# Mutational analysis of a minibinder against SDA1

Target, protein SDA1 from Geodia barretti (possibly one domain of it): MVDSSRQRNRLPSNLPQLQNLIKRDPIAYRDEFMQQYQHYQSLLELLIHSPAQDSPHFSEILMFIGQVMRCYPEELSSYPEQLKQLLQTHSSLLHPDVRITLCRVLILLRNKGMIEPSFIPEVMESSESSDSDMDWRNEEDDLHLNL

Starting minibinder, 80 residues: SSRFERKADAVLEVFEQFEEEFESSSDDDDDDDDDELYELRQYLSYYENNGIIDKKSIRKFAKSYSDRFQFVIYLMLLVL

The site is a largely helical, hydrophobic surface of SDA1 bordered by arginines. On binder helix 1, Ala10, Glu13, Val14 and Gln17 meet target Arg99, Ile100, Cys103 and Arg104, respectively. On helix 4, Phe71, Tyr74, Leu75 and Leu78 cover a patch that includes target Leu87, Leu106, Ile107 and Ile120.

All structures and binding outcomes here are computed, with no experimental measurement. Each step mutates the best design so far, called the template, and is compared with it.

## 1. E21M and F71H

The pair E21M and F71H is predicted to impair binding, and the variant cannot be placed reliably on the target. In the template, binder Glu21 forms a salt bridge with target Arg104, while binder Phe71 nestles among target Leu106, Ile107, Arg110, Ile115, Pro117 and Ile120. Methionine lacks the charge for that bridge, and histidine is polar for so greasy a pocket, so either could be responsible.

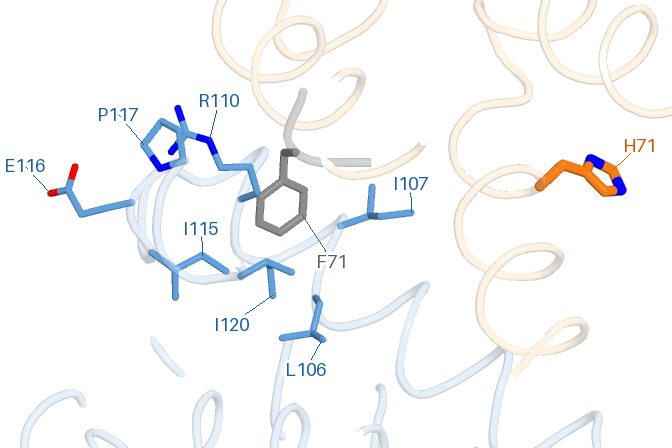
F71H, laid onto the template's pose near target Leu106, Ile107 and Ile120, with the old side chain gray, the new one orange and target residues blue. The close-ups each come from a single predicted structure, whose polar contacts are dashed; some don't hold up in repeat predictions, and the text doesn't count them.

## 2. K55R and L75A

Together, K55R and L75A come out behind in the prediction, with no dependable binding mode. Binder Lys55 has no persistent partner, whereas Leu75 lies against target Cys103, Leu106, Ile107 and Ile120. Lost hydrophobic bulk at position 75 is the likelier cause, though it is not isolated here.

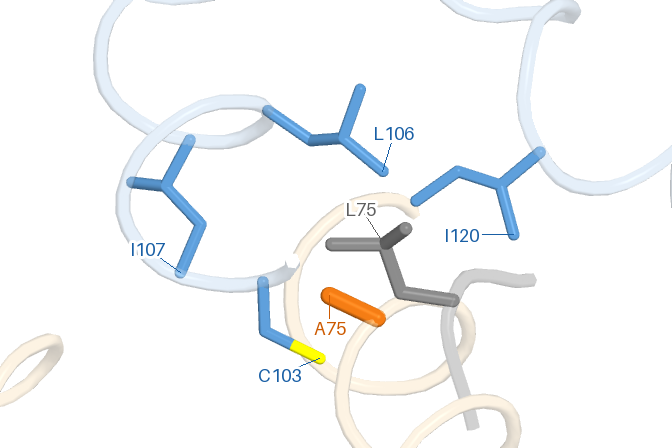
L75A beside target Cys103, Leu106, Ile107 and Ile120.

## 3. L75S

L75S is predicted to be deleterious, and the binder's placement is again uncertain. A short, polar serine cannot cover the nonpolar target surface that leucine does. With the alanine variant, this suggests that position 75 needs a sizeable hydrophobic side chain.

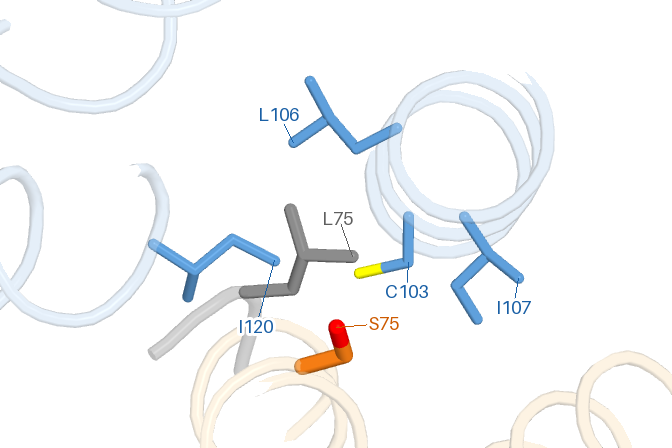
L75S among target Cys103, Leu106, Ile107 and Ile120.

## 4. A10L

A10L is predicted to improve binding. Alanine touches target Arg99, whereas leucine reaches Pro96 and Ile100 in a shifted pose that also brings binder Phe4 against Pro96. The longer side chain probably buries more of this nonpolar patch. The variant becomes the template.

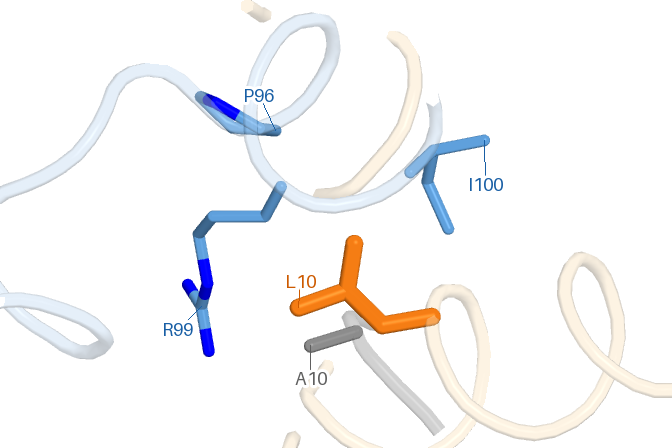
A10L with target Pro96, Arg99 and Ile100.

## 5. E13R and Y74S

Combining E13R and Y74S is predicted to be strongly beneficial. Binder Arg13 keeps the glutamate's contact with target Ile100 and adds a salt bridge to Asp97, replacing a like charge with a complementary one. Binder Tyr74 rests against target Ile120 and Glu122; the smaller serine stays against Ile120 and hydrogen-bonds to its backbone.

As the pose shifts, binder Glu5 replaces Phe4 at target Pro96, and binder Leu77 meets target Glu122. Either mutation could supply the gain, and both are carried forward.

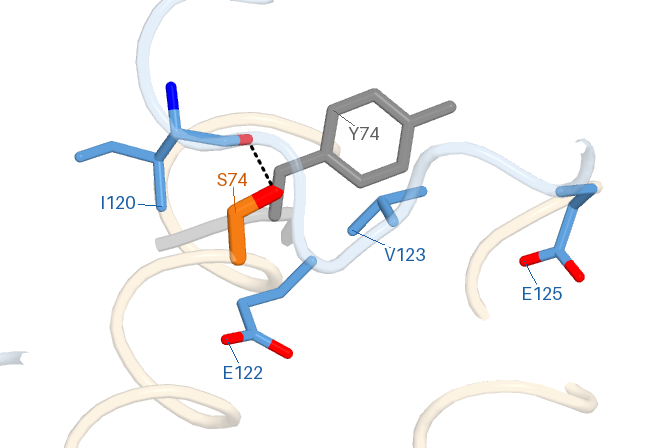
Y74S near target Ile120, Glu122 and Val123.

## 6. R13N and F71H

R13N with F71H falls far behind in the prediction and yields no credible complex. Asparagine cannot maintain the salt bridge from binder position 13 to target Asp97, and histidine again brings polarity to the Phe71 pocket. Both F71H variants lose ground, but each carries a second mutation, so the case for phenylalanine remains an inference.

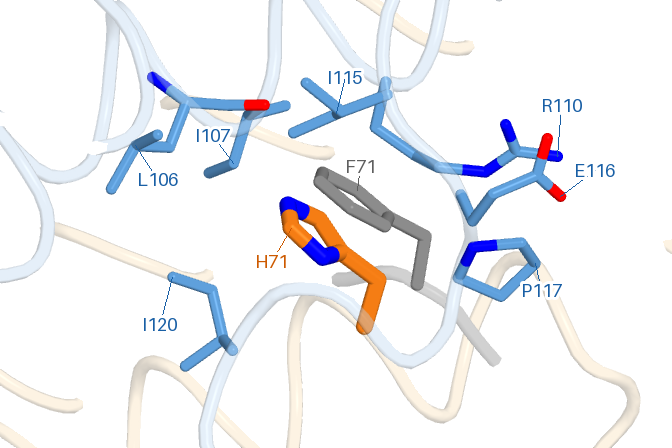
F71H facing target Leu106, Ile107, Ile115 and Ile120.

## 7. S74E

S74E is predicted to impair binding. Glutamate touches target Val123 but loses serine's contact and backbone hydrogen bond with Ile120. Binder Leu77 leaves target Glu122, while binder Leu78 gains target Gln88. A small hydroxyl side chain appears better suited to approaching this backbone than a long acid, particularly with Glu122 nearby.

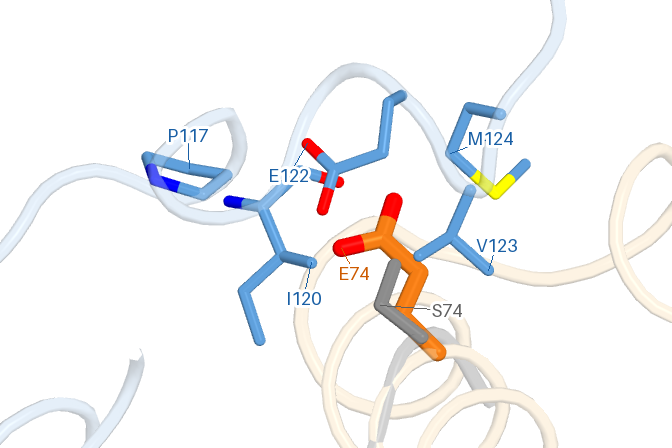
S74E alongside target Ile120, Glu122 and Val123.

## 8. K7F

K7F is predicted to be strongly deleterious, although neither side chain has a stable target contact. The pose shifts, separating binder Glu5 and Leu10 from target Pro96 and breaking the hydrogen bond from binder Ser74 to target Ile120. New contacts of binder Val14, Val72 and Ser74 with target Ile100, Ile107 and Val123, respectively, apparently do not compensate. The contacts do not explain why the binder moves.

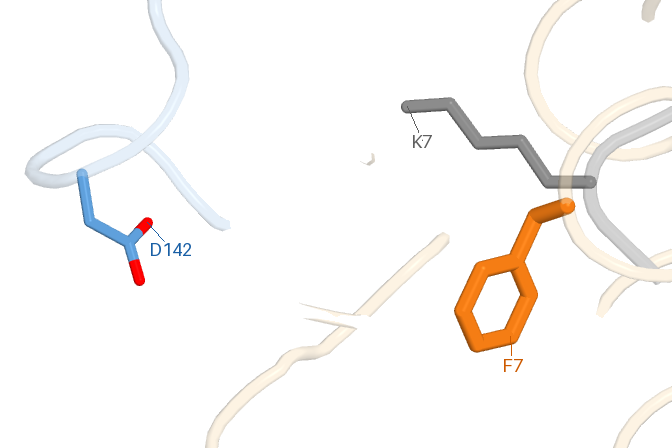
K7F with target Asp142.

## 9. R59L and L78Y

The prediction puts R59L with L78Y far behind, without a trustworthy pose. Binder Arg59 holds target Glu122 through a salt bridge and a backbone hydrogen bond, which a leucine side chain cannot provide. Binder Leu78 sits against target Leu87, Ile120 and Glu122, where tyrosine may be too bulky. The effects cannot be separated.

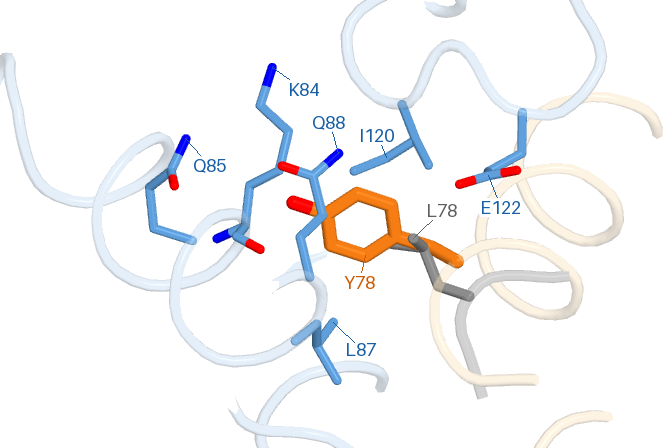
L78Y, laid onto the template's pose near target Leu87, Gln88, Ile120 and Glu122.

## 10. A62V and L77N

A62V and L77N together are predicted to impair binding severely, leaving the complex poorly defined. In the template, binder Ala62 touches target Val123 and binder Leu77 leans on target Glu122. Added bulk at 62 and reduced hydrophobicity at 77 could each disturb the fit against these adjacent residues.

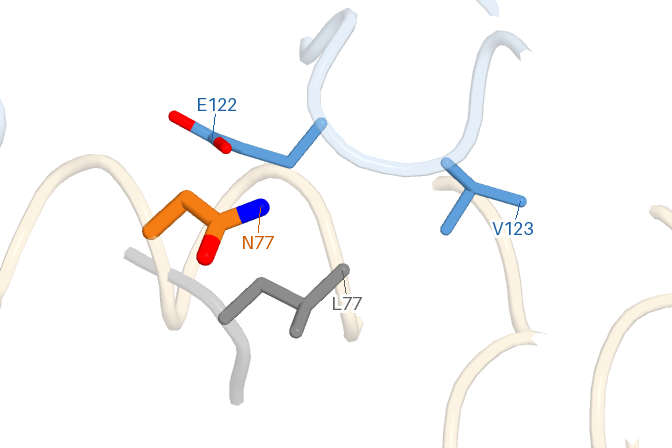
L77N, laid onto the template's pose beside target Glu122 and Val123.

## 11. L80F

For L80F, the predicted effect is strongly deleterious, and no reliable arrangement emerges. Leu80, the binder's last residue, has no consistent target partner, so the contacts leave this result unexplained.

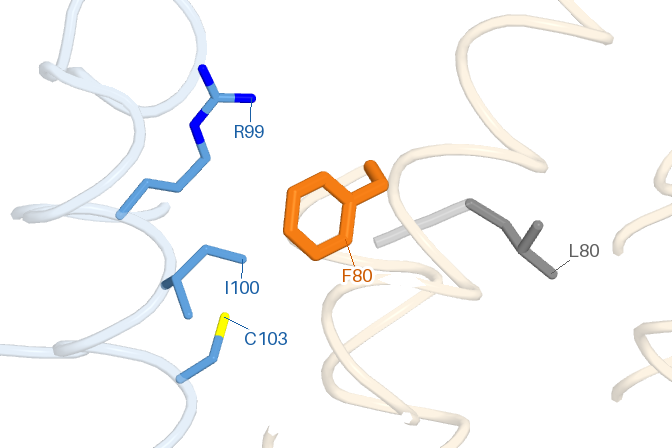
L80F near target Arg99, Ile100 and Cys103.

## 12. A62V

A62V alone comes out behind in the prediction. Valine contacts target Glu122 in place of alanine's partner, Val123, suggesting that a branched side chain fits poorly here. The loss is smaller than in step 10, which implies that L77N adds to the penalty there.

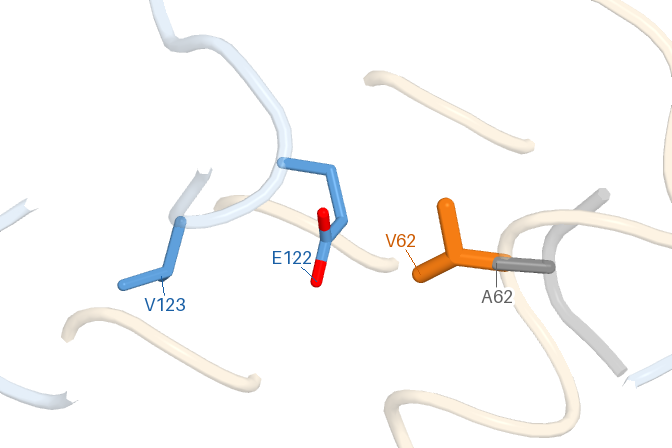
A62V next to target Glu122 and Val123.

## 13. F61I and L78V

F61I with L78V is predicted to be beneficial. Neither side chain at binder position 61 engages the target steadily. Binder Val78 retains leucine's contacts with target Leu87 and Glu122 but gives up Ile120. Position 78 thus accommodates a smaller aliphatic residue, although the contacts do not account for the gain. Both mutations enter the template.

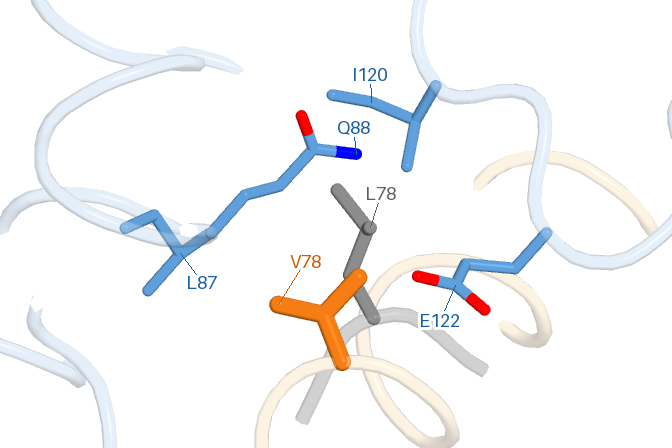
L78V with target Leu87, Gln88, Ile120 and Glu122.

## 14. L77A and V79K

Pairing L77A with V79K is predicted to weaken binding sharply, and the binder's position becomes uncertain. Alanine shortens the side chain that meets target Glu122. Binder Val79 only grazes target Arg99 and Cys103, but lysine could bring an unfavorable positive charge near that arginine. Either change may contribute.

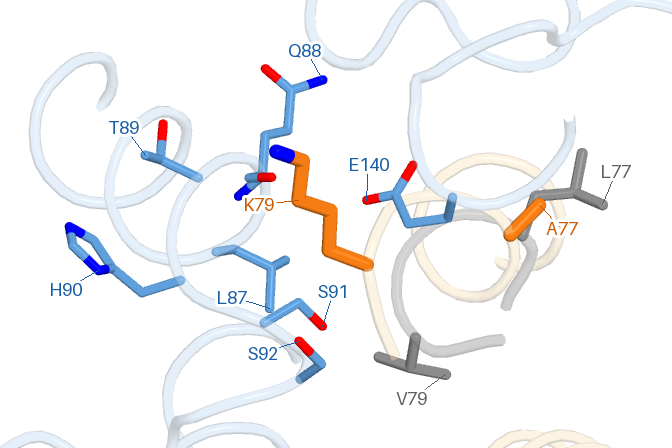
V79K and L77A, laid onto the template's pose, with target Leu87, Gln88 and Ser91.

## 15. Y47K and D67E

Y47K and D67E jointly come out ahead in the prediction. Binder Tyr47 has no lasting target contact, whereas Lys47 forms a salt bridge with Asp141 in the target's acidic tail. Binder Glu67 touches target Pro117, as the aspartate does.

The pose shifts, with binder Glu39 pairing with target Arg137 and binder Gln42 and Tyr43 meeting target Trp136. Engagement of the tail by helix 2 is a plausible source of the gain, but neither mutation is isolated. Both are retained.

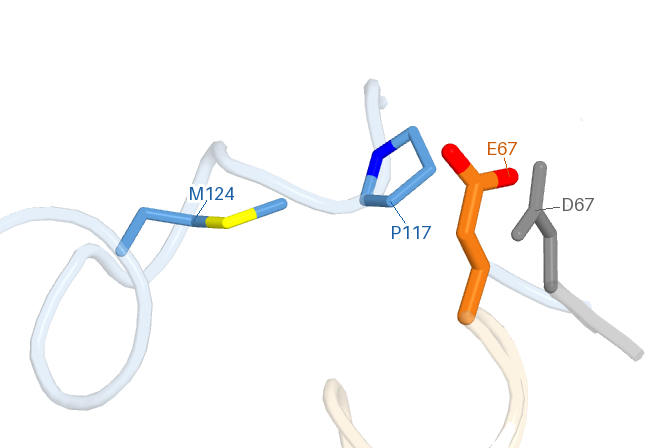
D67E near target Pro117 and Met124.

## 16. L10E and K60N

L10E plus K60N is predicted to be highly deleterious. Binder Glu10 forms a salt bridge with target Arg99 but abandons leucine's contacts with Pro96 and Ile100. Binder Asn60 loses lysine's marginal contacts with target Ser132, Asp133 and Asp141.

In the shifted pose, binder Arg13 leaves target Asp97 and Ile100, and binder Glu5 leaves target Pro96. Binder Arg59 gains a hydrogen bond to the target's Glu122 backbone, and binder Val79 meets target Arg99. Read with step 4, this suggests that hydrophobic contact at position 10 outweighs a salt bridge, though K60N may share responsibility.

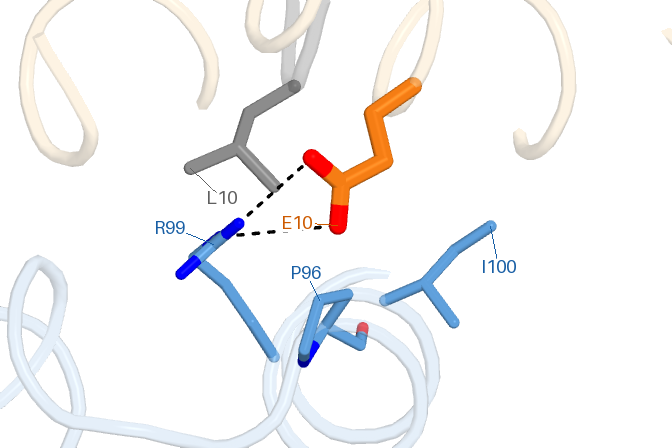
L10E near target Pro96, Arg99 and Ile100, with the old binder laid onto the new pose.

## 17. E39S and R59F

E39S with R59F lands far behind in the prediction, with no convincing binding mode. In the template, binder Glu39 hydrogen-bonds to target Trp136 and pairs with Arg137, while binder Arg59 pairs with target Glu122. The mutations remove the charges needed for both salt bridges. As in step 9, a hydrophobic replacement for Arg59 accompanies a large loss.

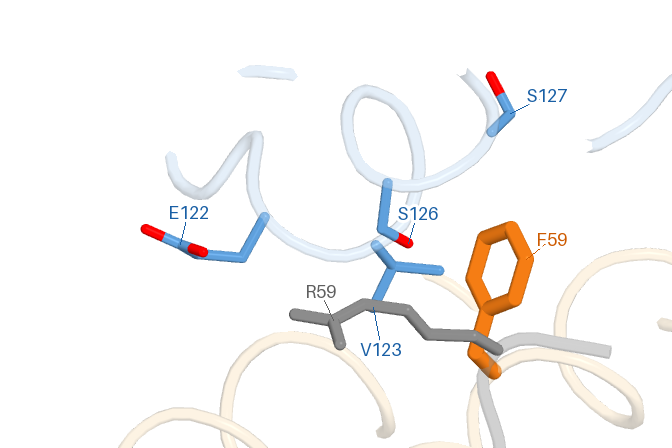
R59F beside target Glu122, Val123 and Ser126.

## 18. L77Q

L77Q is predicted to impair binding. Leucine rests against target Glu122, whereas glutamine only brushes Glu122 and Val123. Binder Ile73 loses its contact with target Val123, Ser74 its hydrogen bond to that residue's backbone, and Val78 its contact with Glu122, although binder Arg59 gains target Met124. Leucine's nonpolar bulk probably steadies this target segment, consistent with the losses in the asparagine and alanine variants.

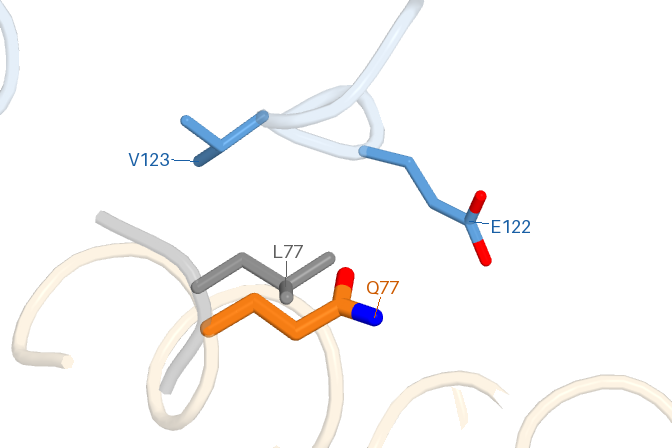
L77Q with target Glu122 and Val123.

## 19. E39D and Y43D

The combination of E39D and Y43D is predicted to be neutral, and the template is kept. Neither aspartate holds the target: binder position 39 loses its bonds to target Trp136 and Arg137, and position 43 no longer meets Trp136. The pose shifts, and binder Gln42, Tyr46 and Ile61 also leave that tryptophan. These contacts therefore appear dispensable, which points to R59F as the likelier cause of the loss in step 17.

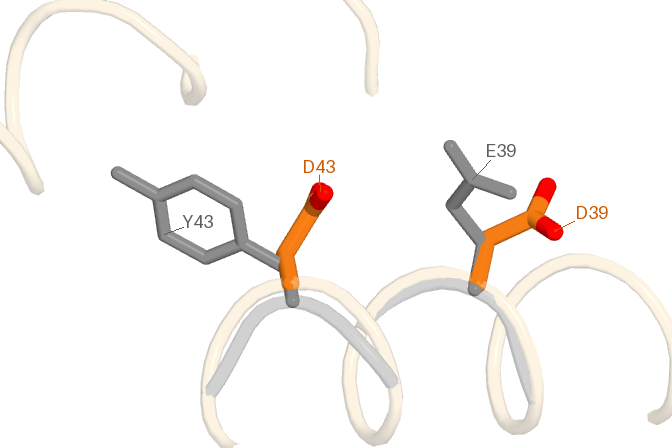
E39D and Y43D, with the old binder laid onto the new pose and no target residue close enough to be drawn.

## Final design and target preferences

The best design is the step 15 template, carrying A10L, E13R, Y47K, F61I, D67E, Y74S and L78V. It comes out far ahead of the starting design in the prediction, with a confidently modelled interface.

Final sequence: SSRFERKADLVLRVFEQFEEEFESSSDDDDDDDDDELYELRQYLSYKENNGIIDKKSIRKIAKSYSERFQFVISLMLVVL

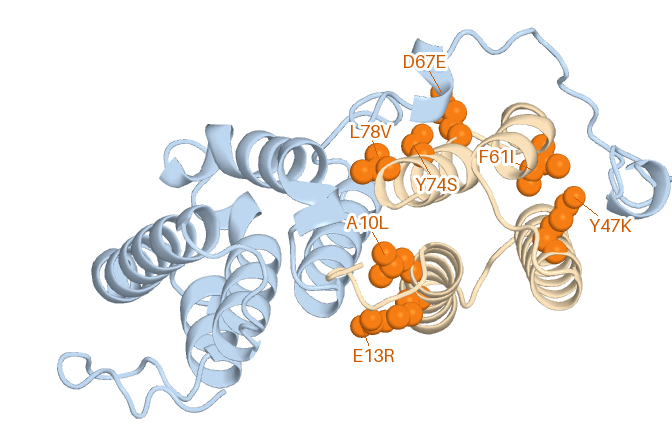
The final complex, with the target pale blue, the binder pale orange and side chains that differ from the start as orange spheres.

The predictions favor a hydrophobic core on binder helix 4, with Phe71 and Leu75 covering target Leu106, Ile107 and Ile120. On helix 1, they favor leucine at position 10 against target Pro96 and Ile100. Along the target's Ile120 to Val123 segment, the preferred binder residues are a small hydrogen-bonding serine at 74, a compact alanine at 62 and leucine at 77, with valine accommodated at 78.

Around this core, the better designs present positive charges to target acids: binder Arg13 to Asp97, Arg59 to Glu122 and Lys47 to Asp141. Evidence for each comes only from paired mutations. Contacts with target Trp136 and Arg137 appear optional.

The predictions disfavor small or polar replacements at binder positions 75 and 77, glutamate at 74 and valine at 62. Less directly, they argue against histidine at 71, an acid at 10 and hydrophobic residues at 59. Phenylalanine at 7 or 80 is also strongly disfavored, so a position without steady target contacts is not necessarily free to vary.